The surface this binder covered was mostly a sheet of strands, with exposed aromatic side chains across its face, charged residues around its rim and an edge open to backbone pairing. It belonged to a YcdB/YcdC repeated domain-containing protein from Gilliamella.

Here is the target sequence, possibly just one domain of that protein: MEAKHNKQPVTLYRFEPQETMQLNNQHISFLLDNNTGKLAGFVRLLPKYQSSKTQVDKDKALSITLKFLETYAPDLLNNFNNNWIDTHDEQIIVDGKKVTLTGMKVKCRDLNTGLYFWTIIAPDETVMVFERDVEWDFIRAGRQTQKWLHDSWLSKNL

And here is the starting minibinder, 66 residues long: MTREEREEEMEEAFDEALDIIANDPNAPKRRQELLESALRRRRRKRFRPLVFTDEELKSLLARRRR

The predicted pose of the binder on its target:
């Protein structure tokens, strides 16, 4: 079976402070579609996003998201709905300790395809996370699109 | 080098990657080649990007029996 994001072959690029992969630790990772070279998603899971700061408000998070999409996924701006905006937490391990990262998640749906996309915006206004073309099945186990950017999924499937 | 210095190098590498991704929508294969060439040229003592092609990811999943 090919490594896919839905039906598209992808390449995973992963940056860690160590020379070897350490799952659940801090990392920056991104996916490129092998056929188009377009960005399929990324995460910046770094200690500087630890939950100790006031989050950007919803309007600011949306504005940042729209500017980001103009550059990296303008096709998503043609016909979409913003489903909700709220805080979202992730956990990573830093120096052996669990650290919670928090950002403002802007979840949207591409109305042309029915697939979801979202960002998570850090308090410093950086886009921490972007994922696109995510299939969600509310009857089965939820997200159907592969989770190459998510270390808990990698731990179970590697 | 310190953890913070390594984190800065990770972000610099990623920001360069995003700039490459942003700058040529009309030549996606060439863009990916430039990206991989740029990442290959980055040589840092305690930081080297990990690249997993679709074949390598497939191999990892196929070996997952336990």
């Amino acid at each position: 079976m090919e490594a896919k994001h839905n039906k598209q072959p992808v390449t995973l690029y992963r940056f860690e402070p160590q020379e070897t992969m350490q799952l659940n630790n801090q990392h920056i990772s991104f996916l490129l579609d092998n056929n188009t070279g377009k960005l399929a998603g990324f995460v910046r899971l770094l200690p500087k996003y630890q939950s100790s700061k006031t989050q950007v408000d919803k309007d600011k998070a949306l504005s940042i998201t729209l500017k980001f999409l103009e550059t990296y996924a303008p096709d998503l701006l043609n016909n979409f709905n913003n489903n909700w905006i709220d805080t979202h937490d992730e956990q990573i391990i830093v120096d052996g300790k669990k650290v919670t990262l928090t950002g403002m998640k802007v979840k949207c749906r591409d109305l042309n395809t029915g697939l979801y996309f979202w960002t998570i915006i850090a308090p410093d206004e950086t886009v921490m996370v972007f994922e696109r073309d995510v299939e969600w099945d509310f009857i089965r186990a939820g997200r159907q699109t592969q989770k190459w950017l998510h270390d808990s999924w990698l731990s179970k499937n590697l | 080098m310190t953890r913070e210095e390594r984190e800065e190098e990770m972000e610099e590498a990623f920001d360069e990657a995003l700039d490459i991704i942003a700058n040529d929508p009309n030549a996606p294969k060439r863009r990916q080649e430039l990206l991989e060439s740029a990442l290959r040229r980055r040589r840092r003592k305690r930081f080297r990007p990990l690249v997993f092609t679709d074949e390598e990811l497939k191999s990892l999943l196929a070996r997952r029996r336990r």

The binder laid two helices across the target, ran a short strand along its edge, and finished with a third helix. Every structure and outcome we will see was computed, not measured. At each step, a script made replacements in the baseline, the best design so far.

## Step 1: P49V

On this prediction, P49V would make binding much stronger. Both proline and valine rested against the target's F15, while the binder's E11 gained a salt bridge to target R44. Position 49 lay in the binder's strand, so valine, which suits strands far better than proline, may have steadied the pairing. This became the baseline.

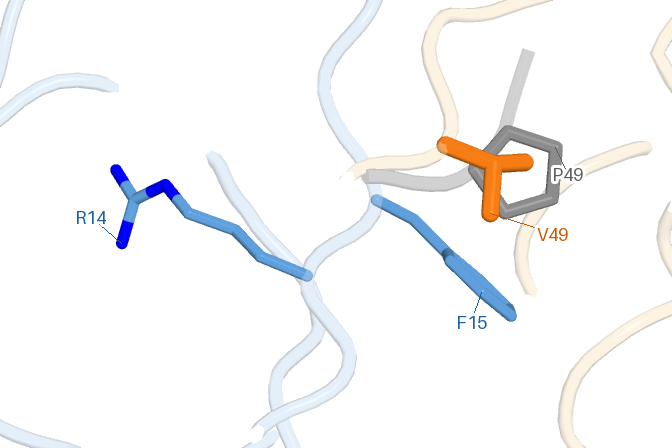
P49V beside target R14 and F15, with the old side chain gray, the new one orange and target residues blue. Throughout, dashed lines are the polar contacts of just the one model drawn; the text counts only contacts that most of the models share.

## Step 2: R31Q + F47V

Swapped into the baseline, R31Q + F47V did not alter predicted binding. In the second helix, glutamine kept arginine's hydrogen bond to the backbone of target G37. In the loop, valine only grazed target F15, where phenylalanine had packed. The baseline stood.

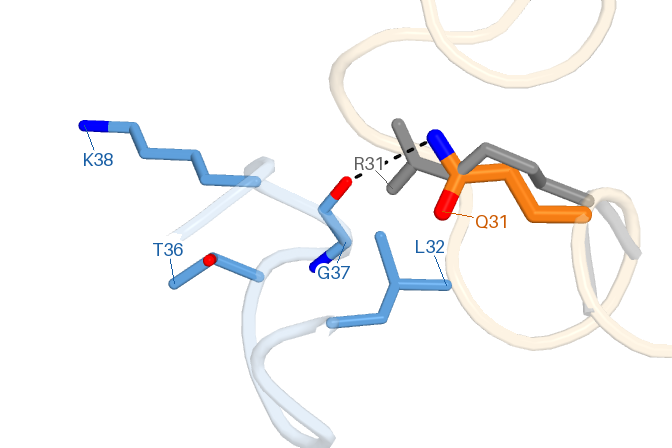
R31Q near target L32, T36, G37 and K38.

## Step 3: D54I + R64V

Following D54I + R64V, the target was expected to be bound worse than by the baseline. The pose shifted: position 54 lost its backbone hydrogen bond to target V10, and position 64 left target K156, N157 and L158 for M21. The new hydrophobic contacts apparently could not make up for dislodging the third helix.

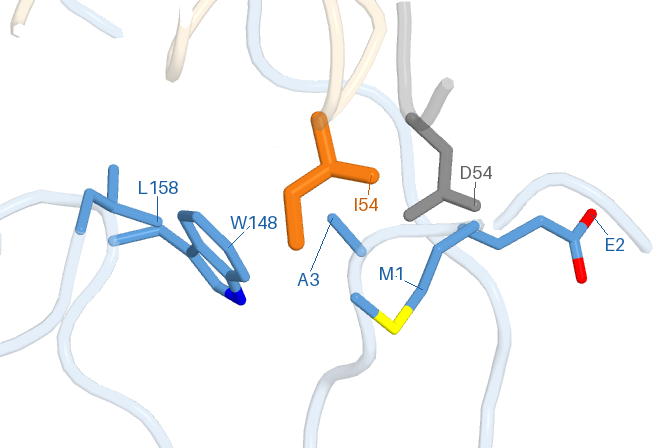
D54I near target E2, A3 and W148, with the old binder laid onto the new pose.

## Step 4: M10F

M10F, by prediction, would make binding much weaker. Methionine in the first helix had nestled among target F15, E16, P17, H27 and I28. With phenylalanine, no reliable pose emerged, so we can only infer that a rigid ring could not fit where a flexible chain had.

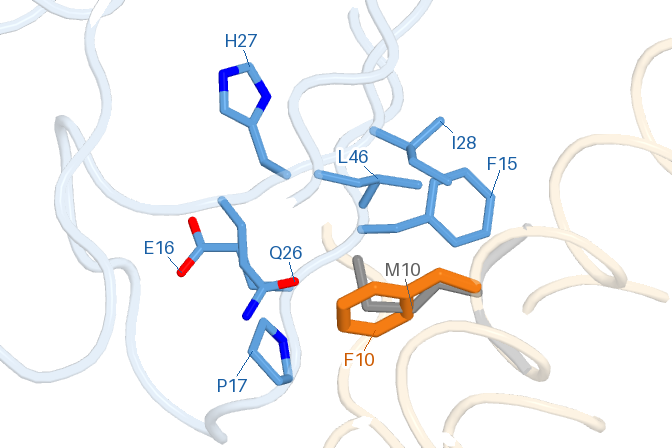
M10F among target F15, E16, P17, H27 and I28.

## Step 5: P25L

Introduced into the baseline, P25L impaired modelled binding. This loop proline had no lasting contact with the target, and leucine merely brushed target T36 and T71. The contacts explain little; perhaps proline helped shape the turn between the helices.

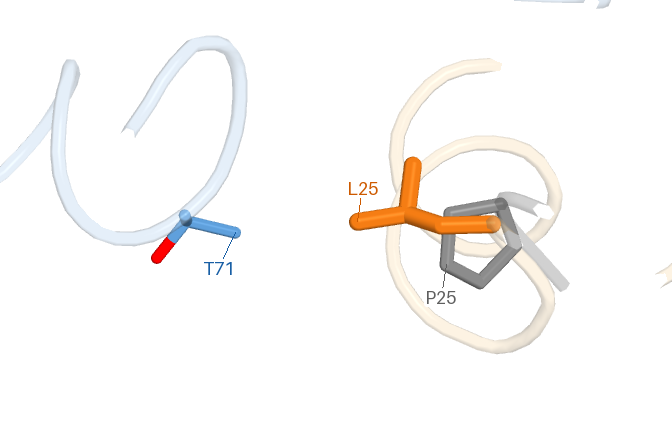
P25L near target T71.

## Step 6: R3H + F14Y

After R3H + F14Y, the target was predicted to be bound far worse, and the pose was uncertain. Both sat in the first helix. R3 had formed a salt bridge with target D95, and F14 had packed among target F15, I28, F30, F42 and R44. Losing the charge or burying a hydroxyl could each be responsible.

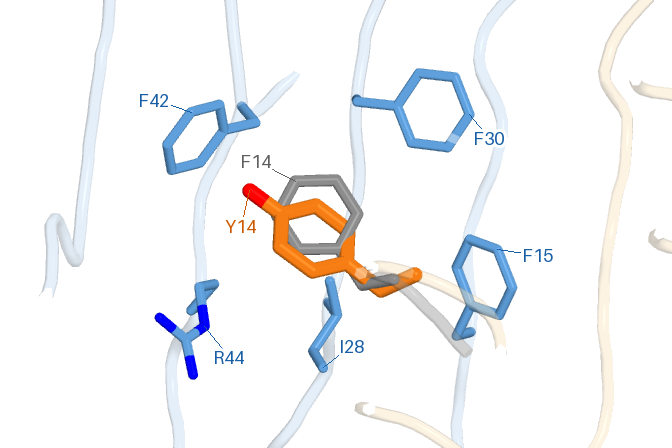
F14Y among target F15, I28, F30, F42 and R44.

## Step 7: R6L + F14V

On this prediction, R6L + F14V would weaken binding. Leucine added a contact with target P17, but valine no longer reached target F30, F42 or R44. Taken with the previous step, this suggests a pocket suited to phenylalanine, although neither step changed F14 alone.

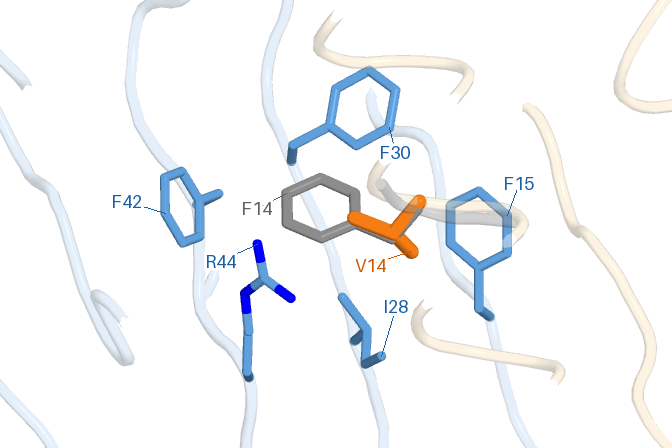
F14V with target F15, I28, F30, F42 and R44.

## Step 8: L35Q + R65N

Swapped into the baseline, L35Q + R65N boosted predicted binding. Leucine had packed against target Y13 and F30, whereas glutamine hardly reached Y13; position 65 made no stable contact either way. But the binder's A27 now met target T36, and its R30 hydrogen-bonded to the backbone of target G37. The second helix may have settled differently. Both replacements were carried forward.

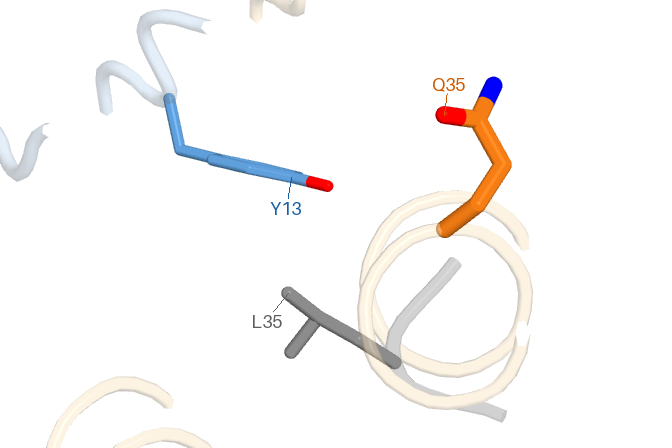
L35Q beside target Y13, with the old binder laid onto the new pose.

## Step 9: L34Y + R64Y

Following L34Y + R64Y, the target was expected to be bound far worse than by the baseline. Position 34 lost its packing on target L32. Tyrosine 64 abandoned target N157 and L158 for Q22, L23 and a hydrogen bond to E16. Either ring may have displaced its helix.

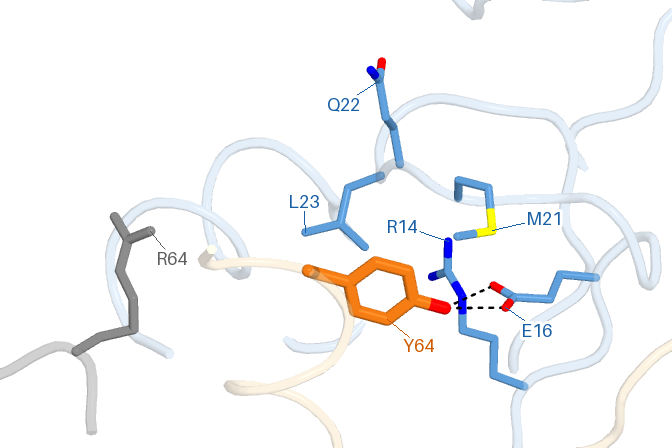
R64Y near target E16, Q22 and L23, with the old binder laid onto the new pose.

## Step 10: R31H + R48Y

As modelled, R31H + R48Y would make binding no different. Histidine kept arginine's contacts with target L32 and N34. In the strand, tyrosine gave up a salt bridge to target E16 but retained the backbone hydrogen bond with it, which may have mattered more. The baseline stayed.

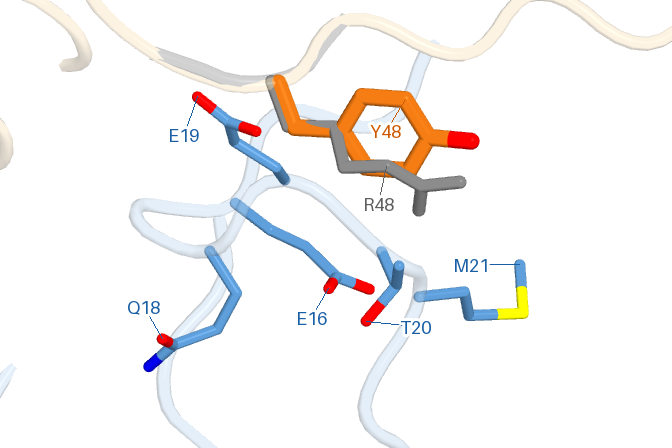
R48Y beside target E16, Q18, E19 and T20.

## Step 11: A13V + L50F

Placed in the baseline, A13V + L50F severely impaired predicted binding. Valine still touched target F15, and phenylalanine kept the backbone pairing with target R14 while also reaching E16 and T20. These contacts do not explain the loss. Crowding is possible, as is valine's poor fit in a helix.

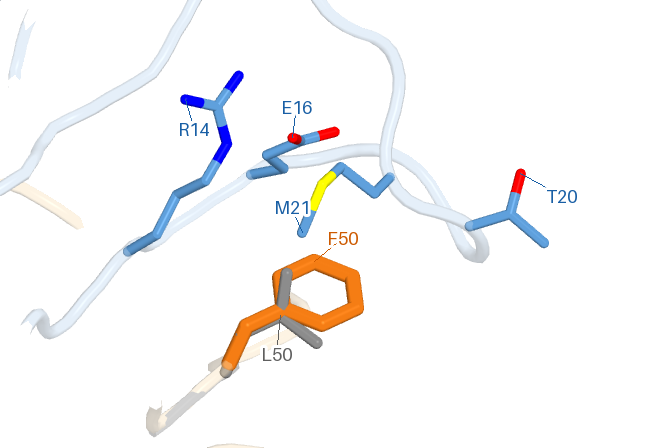
L50F beside target R14, E16, T20 and M21.

## Step 12: V51A + L61P

With V51A + L61P, the target was predicted to be bound worse. Alanine still met target Y13, but proline lost leucine's packing on target M1, W148 and N157. The binder's R64 came away too, as we might expect if proline disrupted the third helix.

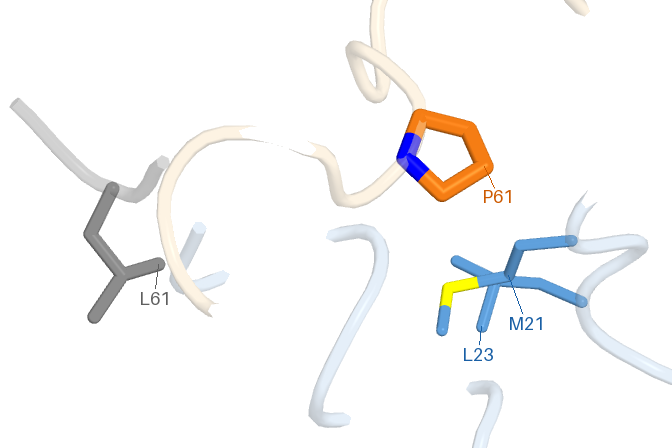
L61P near target M21 and L23, with the old binder laid onto the new pose.

## Step 13: A22L + R31Y

On this prediction, A22L + R31Y would make binding much weaker. Leucine stayed against target Y72, but tyrosine left target L32 and N34 for Y13. Glutamine and histidine at 31 had stayed near that target loop, so leaving it may have been costly, though extra bulk at 22 could also be to blame.

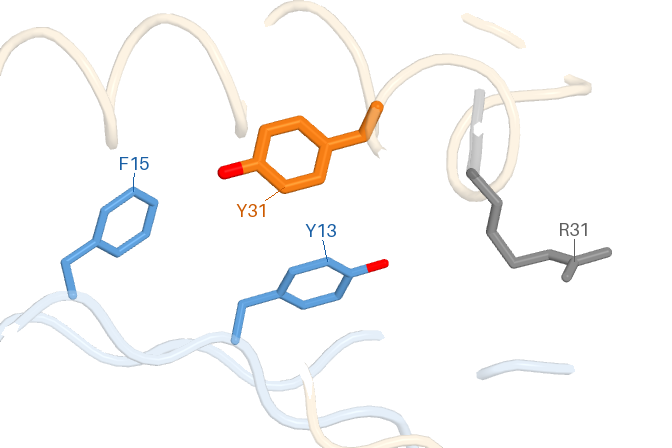
R31Y near target Y13 and F15, with the old binder laid onto the new pose.

## Step 14: L60W

Swapped into the baseline, L60W left computed binding about the same. This third-helix position traded target L158 for R14 and L23, while the binder's L57 picked up L158. The exchange seemingly balanced out, and leucine stayed.

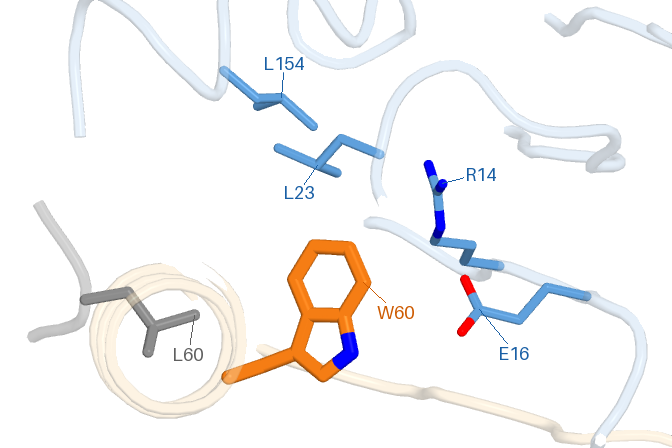
L60W near target R14 and L23, with the old binder laid onto the new pose.

## Step 15: D15E

Following D15E, the target was expected to be bound as well as by the baseline. Both acids reached from the first helix to form a salt bridge with target R44, so chain length appeared unimportant. Aspartate remained.

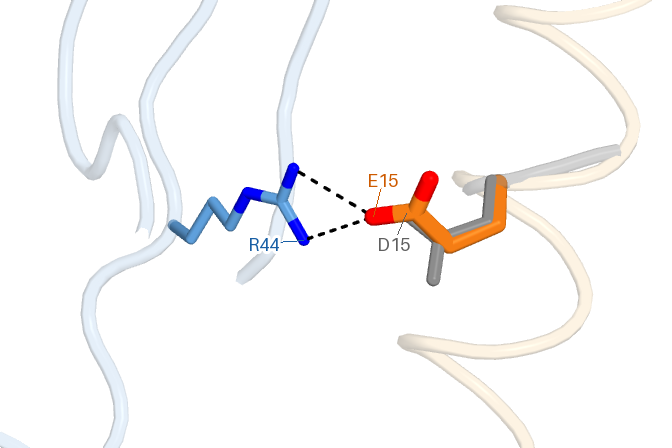
D15E beside target R44.

## Step 16: L18F

L18F, by prediction, would weaken binding. Phenylalanine added packing on target L39 and F42, but the backbone hydrogen bond to target Y72 disappeared, as did the binder E11's hydrogen bond to target Y49. The larger ring may have nudged the first helix out of place.

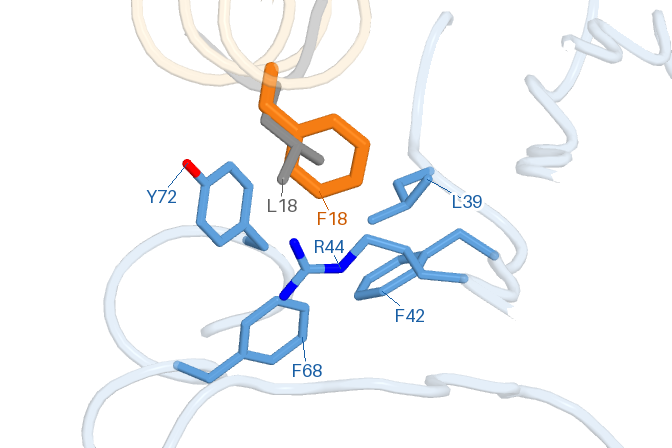
L18F among target L39, F42 and Y72.

## Step 17: R6K + R48E

Introduced into the baseline, R6K + R48E did not alter modelled binding. Lysine still lay against target P17 and added a hydrogen bond to its backbone. Glutamate lost the salt bridge to target E16 yet kept the backbone pairing, again suggesting that this charge was dispensable. Neither was retained.

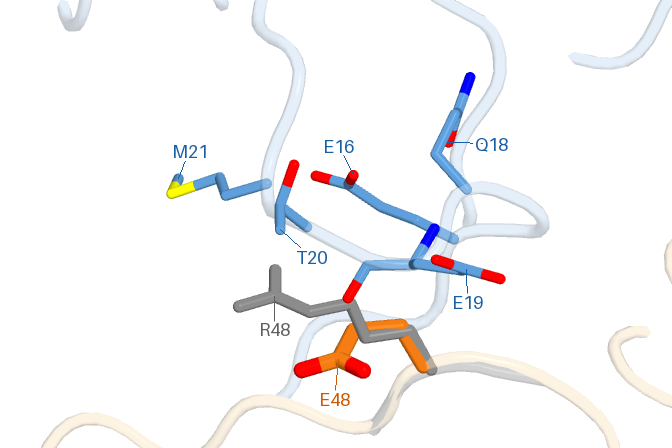
R48E beside target E16 and E19.

## Step 18: D19E

After D19E, the target was predicted to be bound as well as before. Either acid only skimmed target Y72 from the first helix, so there was probably little to gain or lose. The baseline held.

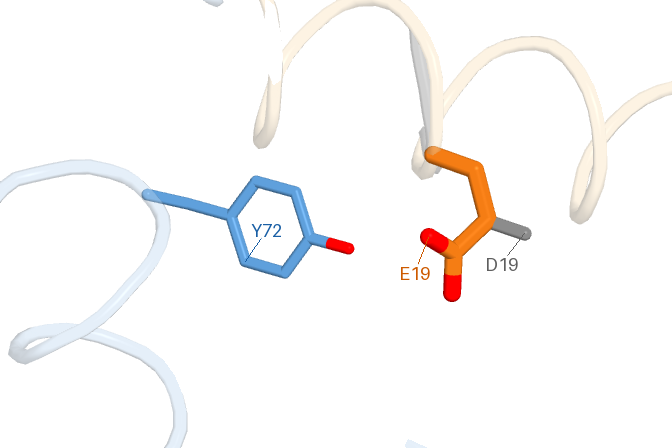
D19E near target Y72.

## Step 19: Q32H + F47I

On this prediction, Q32H + F47I would make binding stronger. Position 32 stayed clear of the target, while isoleucine kept the packing on target F15 that valine had nearly lost. The binder's F14 gained contact with target F15, and its I21 with target F30. The hydrophobic center may have fitted more snugly, though we cannot credit either replacement alone. Both were kept.

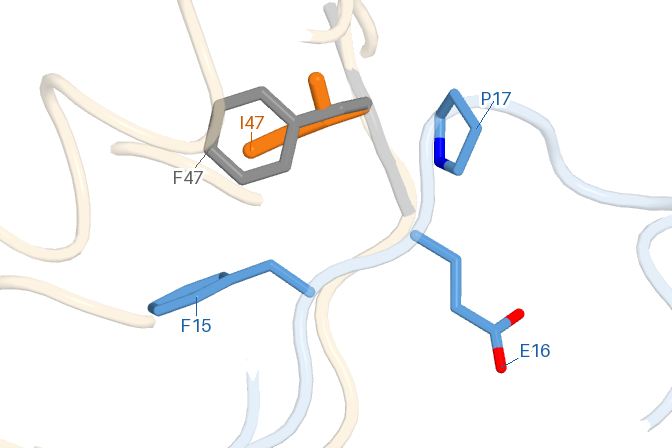
F47I beside target F15, E16 and P17.

## What this target wants

The best design carried Q32H + L35Q + F47I + P49V + R65N. It had a confidently modelled interface and was predicted to bind far better than the start.

Here is its sequence: MTREEREEEMEEAFDEALDIIANDPNAPKRRHELQESALRRRRRKRIRVLVFTDEELKSLLARRNR

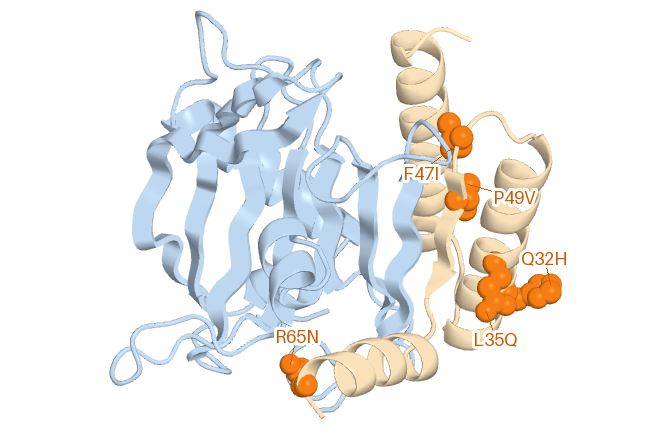
The whole final complex, with the target pale blue, the binder pale orange and side chains that differ from the start as orange spheres.

So what did the predictions favor? First, closely fitted hydrophobic side chains over the target's F15, I28, F30, F42 and Y72: flexible methionine at binder position 10, phenylalanine at 14, leucine at 18 and isoleucine at 47. Second, a regular strand pairing with target E16, R14 and L12 through binder positions 48, 50 and 52. Valine at 49 was the only lone replacement to help, while 48 accepted very different side chains.

Around that center, the favored designs kept acids at 11 and 15 facing target R44, and arginine at 3 facing target D95. They also kept the third helix seated, with L57 and L61 on target W148 and R64 by the target's C-terminus.

The predictions argued against aromatic rings at 10 and 18 and against leucine for the loop proline at 25. Less certainly, since these came in pairs, they disfavored replacing F14 or R64 and putting proline in the third helix. Extra bulk often brought extra contacts, but those alone did not improve predicted binding.